# Designing a minibinder against a DUF4174 domain

The target was a DUF4174 domain-containing protein from Flavobacteriaceae.

Target sequence: MRQRLLLIIVFLLMNSMLQAQDLKDFRWKNRILLIMEPEGDLTKGKDQIELFSVYEQEMTERDLIIFVYDGKTMRDKTMKKLSSNVQNIPYKNFQGLILIGKDGGVKFKEGFTIDPMLIFEIIDSMPMRQSEIKNTP

Starting binder sequence: SPPPPLSEGEKAALFKKFLAELKVLFDRLDKAEAEGNKEEEEALVAETLKKTYIYIAQANPGQ

In silico complex, binder last:
């Protein structure tokens, strides 16, 4: 158990350096929660969106927006198509959630289904988020 | 605008704290595994992964 968990931790540390270049328009404006379901079914993705639906204030406070990828098209949480270059999306075959920070870096990547409070706790640990809180009137 | 970068001392302190937390969690995981306590094993794996993501968030400037 210990060795396997240690390898996972090292892997997470190394993968934290990846960037999501196709989403540059949101750099330094928004954090992105990318819901990945590349088979186009979106059953788990819609369930995940529903879990976040009761946290609109928490998402707004953290500049956190949801995009959904079905393997072909990037959409917002209302399923409206986005004008985005999906060719550079990392982990195109991944099924789960990817959190992208304001710097464009991947901060979290795990399979469905994720408690929204975990996402908020991770964001609140970020130095930029802590600075935002201090600067809120 | 992004926050100022962490100093080398601050980075080292964060990493030392993270390693100390990992050691405690791994020792608890070894005990739970030896006792056959699967519920505690699963909880400790989840807590360990959470602490790892929190460390990543704290250590990477410009998030």
């Amino acid at each position: 158990m210990r060795q396997r968990l240690l390898l996972i931790i090292v892997f997470l540390l190394m993968n934290s350096m990846l960037q999501a270049q196709d989403l540059k328009d949101f750099r330094w404006k928004n954090r992105i929660l990318l819901i990945m379901e590349p088979e186009g079914d979106l059953t788990k993705g819609k369930d995940q969106i529903e879990l976040f639906s009761v946290y609109e204030q928490e998402m707004t406070e953290r500049d956190l927006i949801i995009f959904v990828y079905d393997g072909k098209t990037m959409r917002d949480k209302t399923m409206k198509k986005l004008s985005s270059n999906v060719q550079n999306i990392p982990y195109k075959n991944f099924q789960g959630l990817i959190l992208i920070g304001k710097d464009g870096g991947v901060k979290f990547k795990e399979g469905f289904t994720i408690d929204p409070m975990l996402i908020f706790e991770i964001i609140d640990s970020m130095p930029m988020r802590q600075s935002e809180i201090k600067n809120t009137p | 605008s992004p926050p100022p970068p962490l100093s080398e001392g601050e980075k080292a302190a964060l990493f030392k704290k993270f390693l100390a937390e990992l050691k405690v969690l791994f020792d608890r995981l070894d005990k739970a595994e030896a006792e056959g306590n699967k519920e505690e094993e699963e909880a400790l794996v989840a807590e360990t992964l959470k602490k790892t993501y929190i460390y990543i968030a704290q250590a990477n400037p410009g998030q």

All structures and outcomes described here came from computation, and none was measured in an experiment.

## The binder's helices and termini

Trial 1 put arginine in place of Thr52 and serine in place of Ile54, both in the binder's second helix. The variant underperformed the starting design in silico. Neither protein had a reliable placement on the target, so contacts could not explain the difference, and the starting design remained the incumbent.

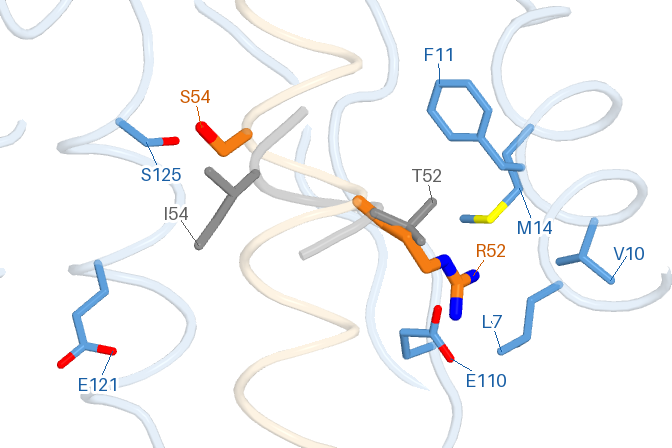
Arg52 and Ser54 with target residues including Phe11, Glu110 and Glu121; close-ups show old side chains gray, new ones orange and target residues blue. The close-ups each come from a single predicted structure, whose polar contacts are dashed; the text follows the consensus of the predictions, so the two can differ.

In trial 2, proline in place of Ser1 performed about as well as the incumbent in silico. Stiffening the binder's N-terminal loop left its placement just as uncertain, and the swap was dropped.

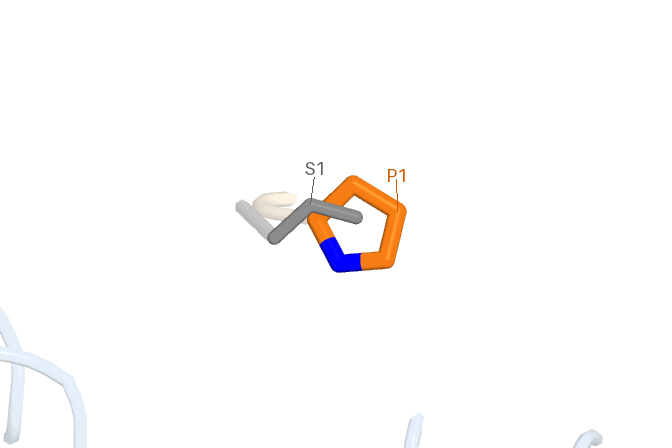
Proline in place of Ser1, with no target residue near enough to draw.

Trial 3, leucine in place of Ile54, also ran level with the incumbent. Leu54 was modelled against Glu121 and Ile122 on a target helix, where the isoleucine had no dependable position. These contacts brought no overall advantage, so Ile54 stayed.

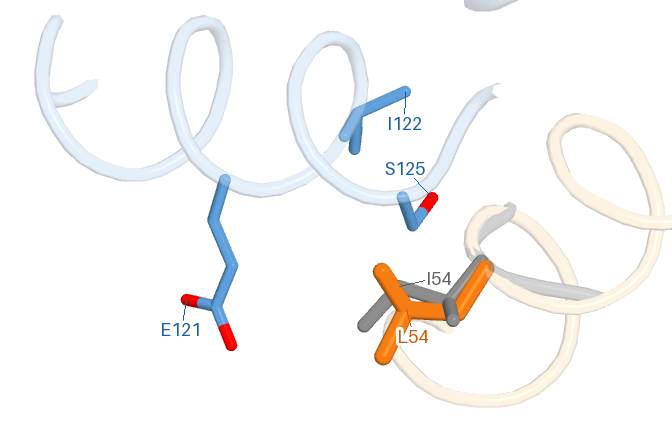
Leucine in place of Ile54, with target Glu121, Ile122 and Ser125.

Histidine in place of Pro2 and leucine in place of Ala57 made up trial 4, which underperformed in silico. One swap lay in the N-terminal loop and the other late in the second helix. With the binding mode still unresolved, neither could be singled out, and both were discarded.

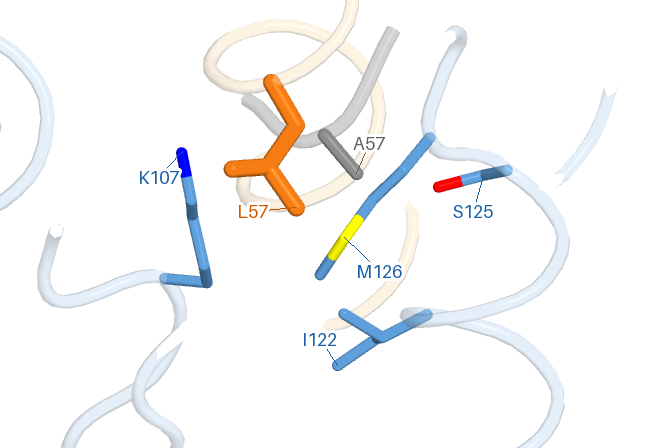
Leucine in place of Ala57, with target Lys107, Ile122, Ser125 and Met126.

Trial 5 combined tyrosine in place of Thr48 with arginine in place of Gln63, and it too underperformed. The larger side chain in the second helix and the positive charge at the C-terminus yielded no trustworthy complex to interpret. The incumbent stood.

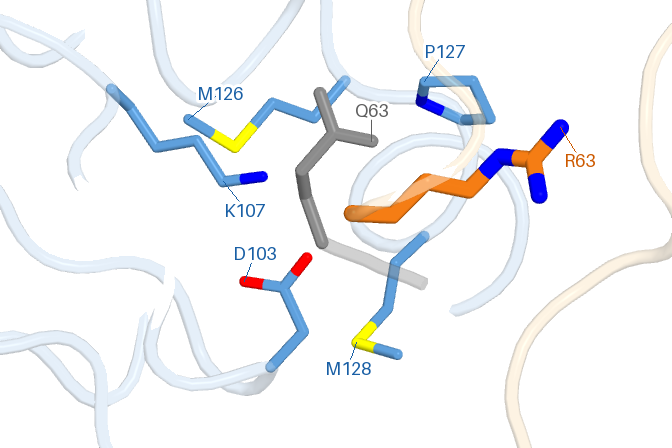
Arginine in place of Gln63, with target Asp103, Lys107 and Met126 to Met128.

In trial 6, glutamate in place of Phe26 and glutamine in place of Thr48 outperformed the incumbent in silico. The binder now took up a defined position. Glu26, in its first helix, lay against the target's Arg4 and Leu5 and formed a salt bridge with the arginine, while Gln48 only grazed Arg4 and Ile8. Charge pairing may have helped orient the binder, although the swaps were not tested separately. Both were carried forward.

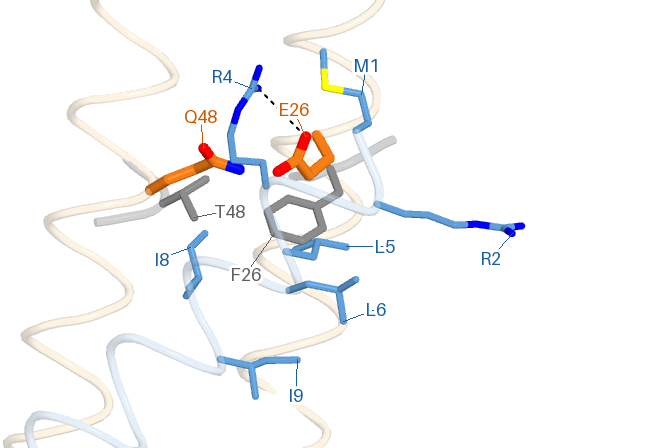
Glu26 and Gln48 with target residues including Arg4, Leu5 and Ile8.

## The C-terminal tail and the helix leading into it

Trial 7 placed phenylalanine in place of Pro61 and roughly matched the incumbent. The proline, in the binder's tail, had rested on target Pro127, whereas the phenylalanine merely brushed Lys107. Elsewhere, binder Gln63 gained contact with target Asp103 and binder Pro2 lost contact with target Trp28. These shifts apparently balanced out, and Pro61 was retained.

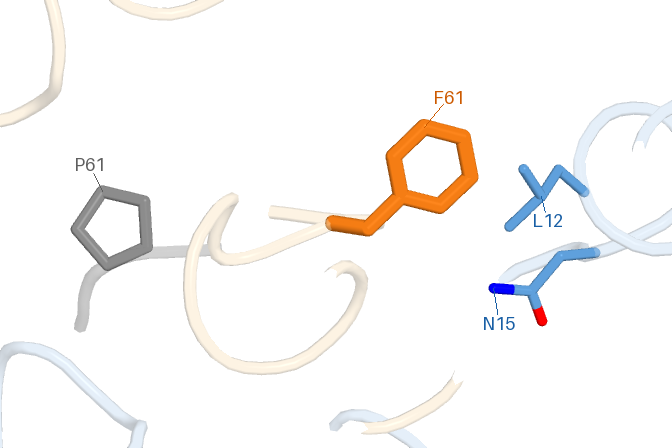
Phenylalanine in place of Pro61, with target Leu12 and Asn15 and the old binder laid onto the new pose.

With arginine in place of Ala57 and alanine in place of Gln58, trial 8 underperformed by a wide margin in silico. Ala57 had nestled against the target's Ser125 and Met126, and Gln58 had also touched Ser125. The variant no longer docked convincingly and was rejected. Crowding by the long arginine was a plausible cause, but losing the glutamine could have contributed.

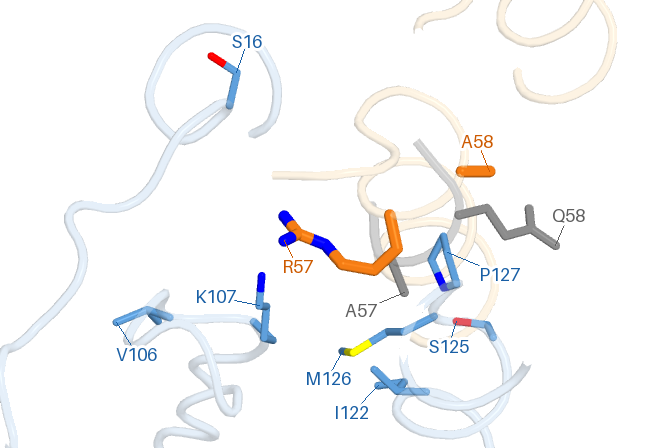
Arg57 and Ala58 with target residues including Ile122, Ser125 and Met126.

In trial 9, phenylalanine in place of Tyr53 underperformed severely. From the second helix, the tyrosine had packed against Lys107, Phe108 and Glu110 on a target strand, and against Ile122. It had also made hydrogen bonds to Glu110 and the backbone of Lys109. Phenylalanine lacks only the hydroxyl, yet the binder lost its defined placement, suggesting that those bonds anchored the ring. Tyr53 stayed.

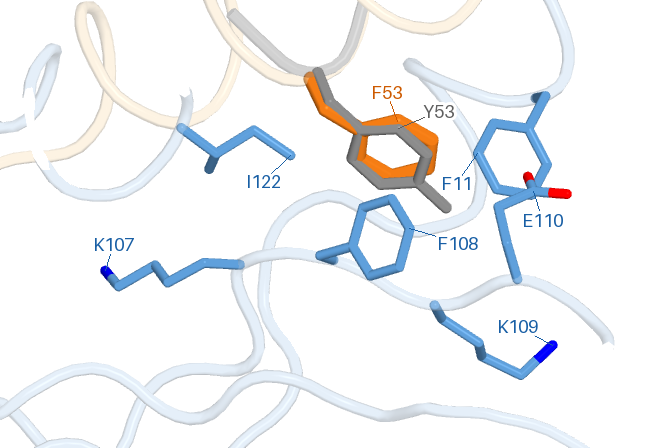
Phenylalanine in place of Tyr53, with target residues including Lys107 to Glu110 and Ile122.

Trial 10, tyrosine in place of Ala57, greatly underperformed the incumbent. Alanine's close approach to the target's Ser125 and Met126 gave way to an unresolved complex. Because this swap came alone, it strengthened the inference that the site had little room for a large side chain. Alanine was kept.

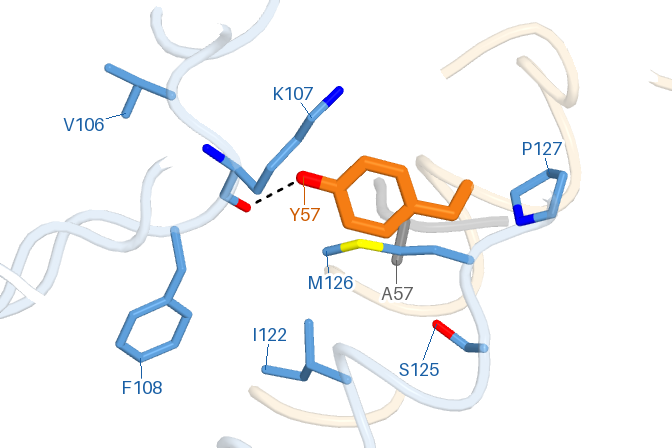
Tyrosine in place of Ala57, with target residues including Phe108, Ser125 and Met126.

Aspartate in place of Gln63, the sole swap of trial 11, outperformed the incumbent in silico. The glutamine had lain against the target's Lys107 and Met126. The aspartate kept Met126, reached Met128 and formed a salt bridge with Arg31. It also hydrogen-bonded to the target loop at Lys102 and Asp103, largely through backbone atoms.

A short, negatively charged residue thus seemed to fasten the tail, despite the like charge of target Glu132 nearby. Binder Thr52 also gained contact with target Ile8, while binder Pro61 left target Pro127. This variant became the incumbent.

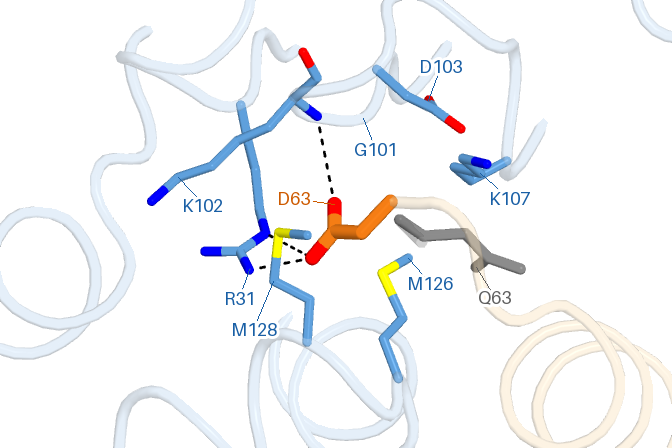
Aspartate in place of Gln63, with target residues including Arg31, Lys102, Asp103 and Met128.

Trial 12 put phenylalanine in place of Glu26 and tryptophan in place of Asp63, and it underperformed badly. Glu26, by then touching the target's Met1 and Leu5 without a salt bridge, gave way to a ring against Met1, Arg4 and Ile8. Trp63 lay on target Lys107 and Met126 and made a backbone hydrogen bond with Met128, but the Arg31 salt bridge and the bonds to the loop disappeared. Binder Thr52 also lost its contact with Ile8. The loosened tail was a likely cause, though not an isolated one, and neither swap was kept.

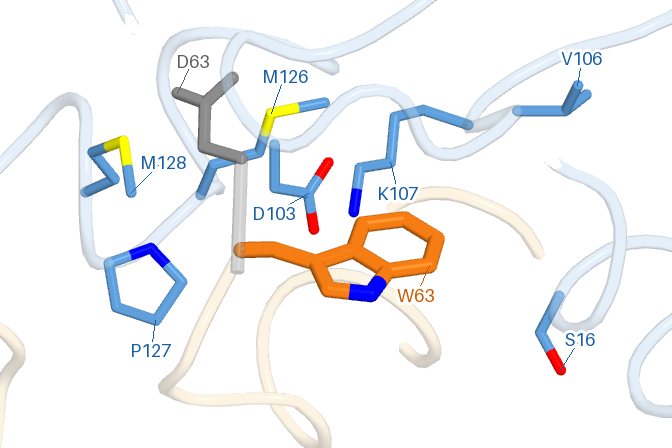
Tryptophan in place of Asp63, with target residues including Lys107, Met126 and Met128.

## The helical faces and the flanking loops

In trial 13, tyrosine in place of Phe18 and arginine in place of Lys50 together outperformed the incumbent in silico. In the first helix, Phe18 had touched target Leu12, whereas Tyr18 found no consistent partner. In the second, Arg50 preserved the lysine's packing on target Leu118 and its salt bridge with Glu121, and now packed against that glutamate as well. Binder Ile54 and Ala57 gained contacts with target Glu121 and Ile122, respectively. A closer fit along this target helix may explain the gain, but neither swap could be credited alone. Both were adopted.

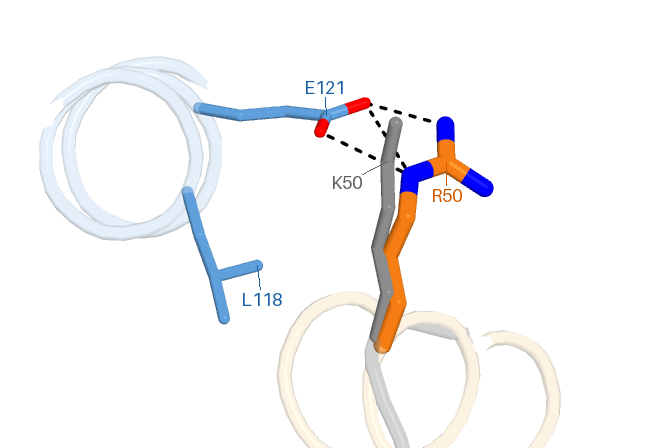
Arginine in place of Lys50, with target Leu118 and Glu121.

Trial 14 paired alanine in place of Pro2 with phenylalanine in place of Asp63 and underperformed markedly. Position 2 only skimmed target Met128 before and after. Phe63 was left resting on target Asp103, without the aspartate's salt bridge or hydrogen bonds, and binder Ala57 lost contact with target Ile122. As with tryptophan, an aromatic ring appeared to be a poor substitute for the tail's polar attachments. The incumbent was unchanged.

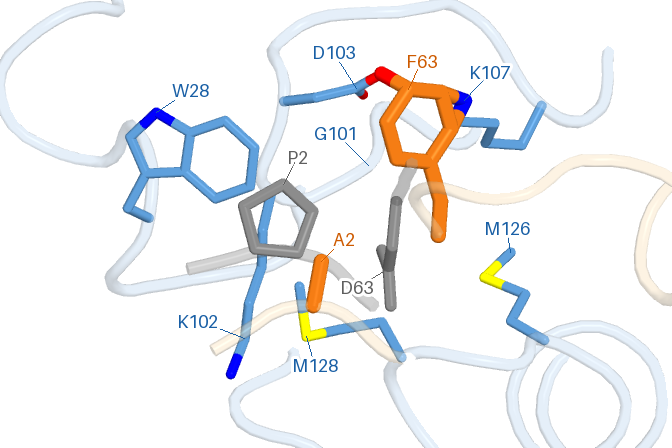
Phe63 and Ala2 with target residues including Trp28, Lys102, Asp103 and Met128.

Glutamine in place of Arg50, tested in trial 15, underperformed by a large margin in silico. It still packed on target Leu118, but a neutral hydrogen bond replaced the salt bridge to Glu121, and binder Ile54 lost contact with that glutamate. Since both lysine and arginine had made the bridge, positive charge seemed to matter here beyond polarity alone. Arg50 remained.

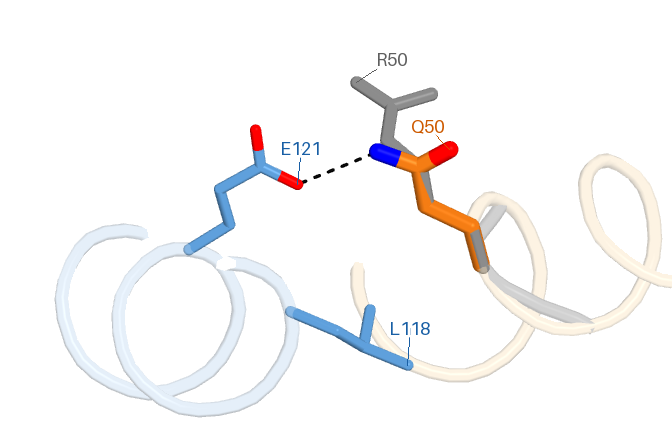
Glutamine in place of Arg50, with target Leu118 and Glu121 and the old binder laid onto the new pose.

Trial 16 introduced arginine in place of Leu19 and valine in place of Ile56, and the pair outperformed the incumbent. Position 19, in the first helix, had no lasting target contact in either form. Val56 packed against Ile9 and Leu12 on the target's N-terminal helix, where the isoleucine had made no consistent contact. Binder Tyr18 and Thr52 also reached target Ile9, and Gln48 reached Leu5, while Ala57 drew away from Ile122 and Met126. The smaller valine may have let this hydrophobic helix settle against the binder, although Arg19 could have acted indirectly. Both swaps were carried forward.

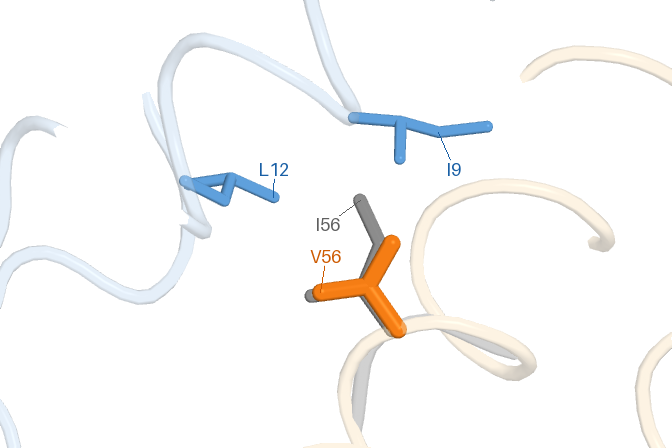
Valine in place of Ile56, with target Ile9 and Leu12 and the old binder laid onto the new pose.

In trial 17, alanine in place of Arg50 and histidine in place of Gln58 underperformed heavily in silico. No credible binding mode survived, and the variant was set aside. Arg50 had engaged the target's Leu118 and Glu121, while Gln58 had only brushed Ser125 and Pro127. Given the result with Gln50, losing the arginine was the more probable cause.

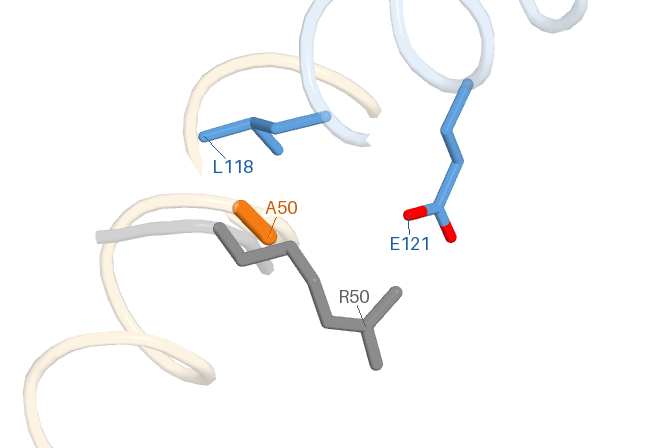
Alanine in place of Arg50, with target Leu118 and Glu121.

Trial 18, arginine in place of Tyr53, drastically underperformed the incumbent. The tyrosine by now touched the target's Ile8 and Leu12 as well as Ile122 and the strand, where it kept its hydrogen bonds. Arginine might in principle have paired with target Glu110, but the binder's placement became uncertain. Together with the phenylalanine result, this suggested that the site needed both ring and hydroxyl. Tyr53 was retained.

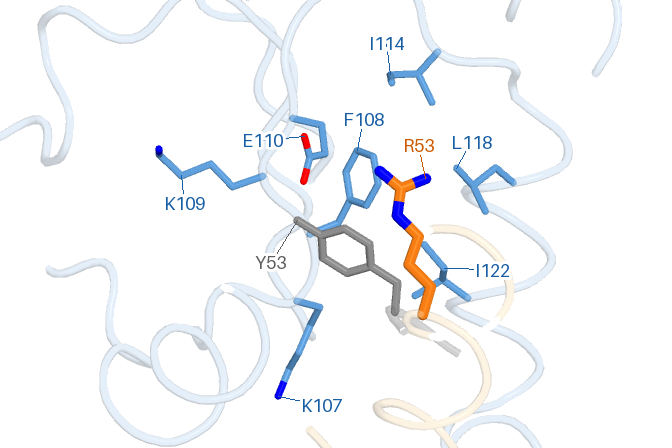
Arginine in place of Tyr53, laid onto the earlier design's pose, with target residues including Phe108, Glu110 and Ile122.

## The interface as a whole

The best design came from trial 16 and carried Tyr18, Arg19, Glu26, Gln48, Arg50, Val56 and Asp63. It far outperformed the starting design in silico, and its interface was predicted with confidence.

Final binder sequence: SPPPPLSEGEKAALFKKYRAELKVLEDRLDKAEAEGNKEEEEALVAEQLRKTYIYVAQANPGD

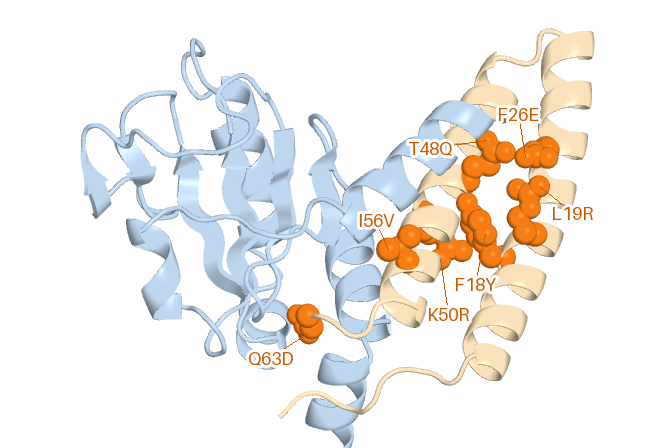
The final complex, with the target pale blue, the binder pale orange and side chains that differ from the start as orange spheres.

The predictions favored an interface carried by the binder's second helix and tail. Position 53 called for tyrosine, to pack among the target's hydrophobic side chains and hydrogen-bond to Lys109 and Glu110. Position 50 suited a long, positive side chain lying over target Leu118 and pairing with Glu121. At position 63, aspartate linked the tail to target Arg31 and the loop at Lys102 and Asp103.

Around these anchors, the models favored a small alanine at position 57 beside target Ser125, and a nonpolar surface for the target's Leu5, Ile9 and Leu12, supplied largely by binder Tyr18, Leu22, Thr52, Tyr55 and Val56. The evidence for Tyr18, Arg19, Glu26, Gln48 and Val56 came from paired swaps, and Arg19 and Glu26 made no steady contact in the final complex. The changes to avoid, by these predictions, were loss of the ring or hydroxyl at 53, a neutral residue at 50, bulk at 57 and an aromatic residue in place of Asp63.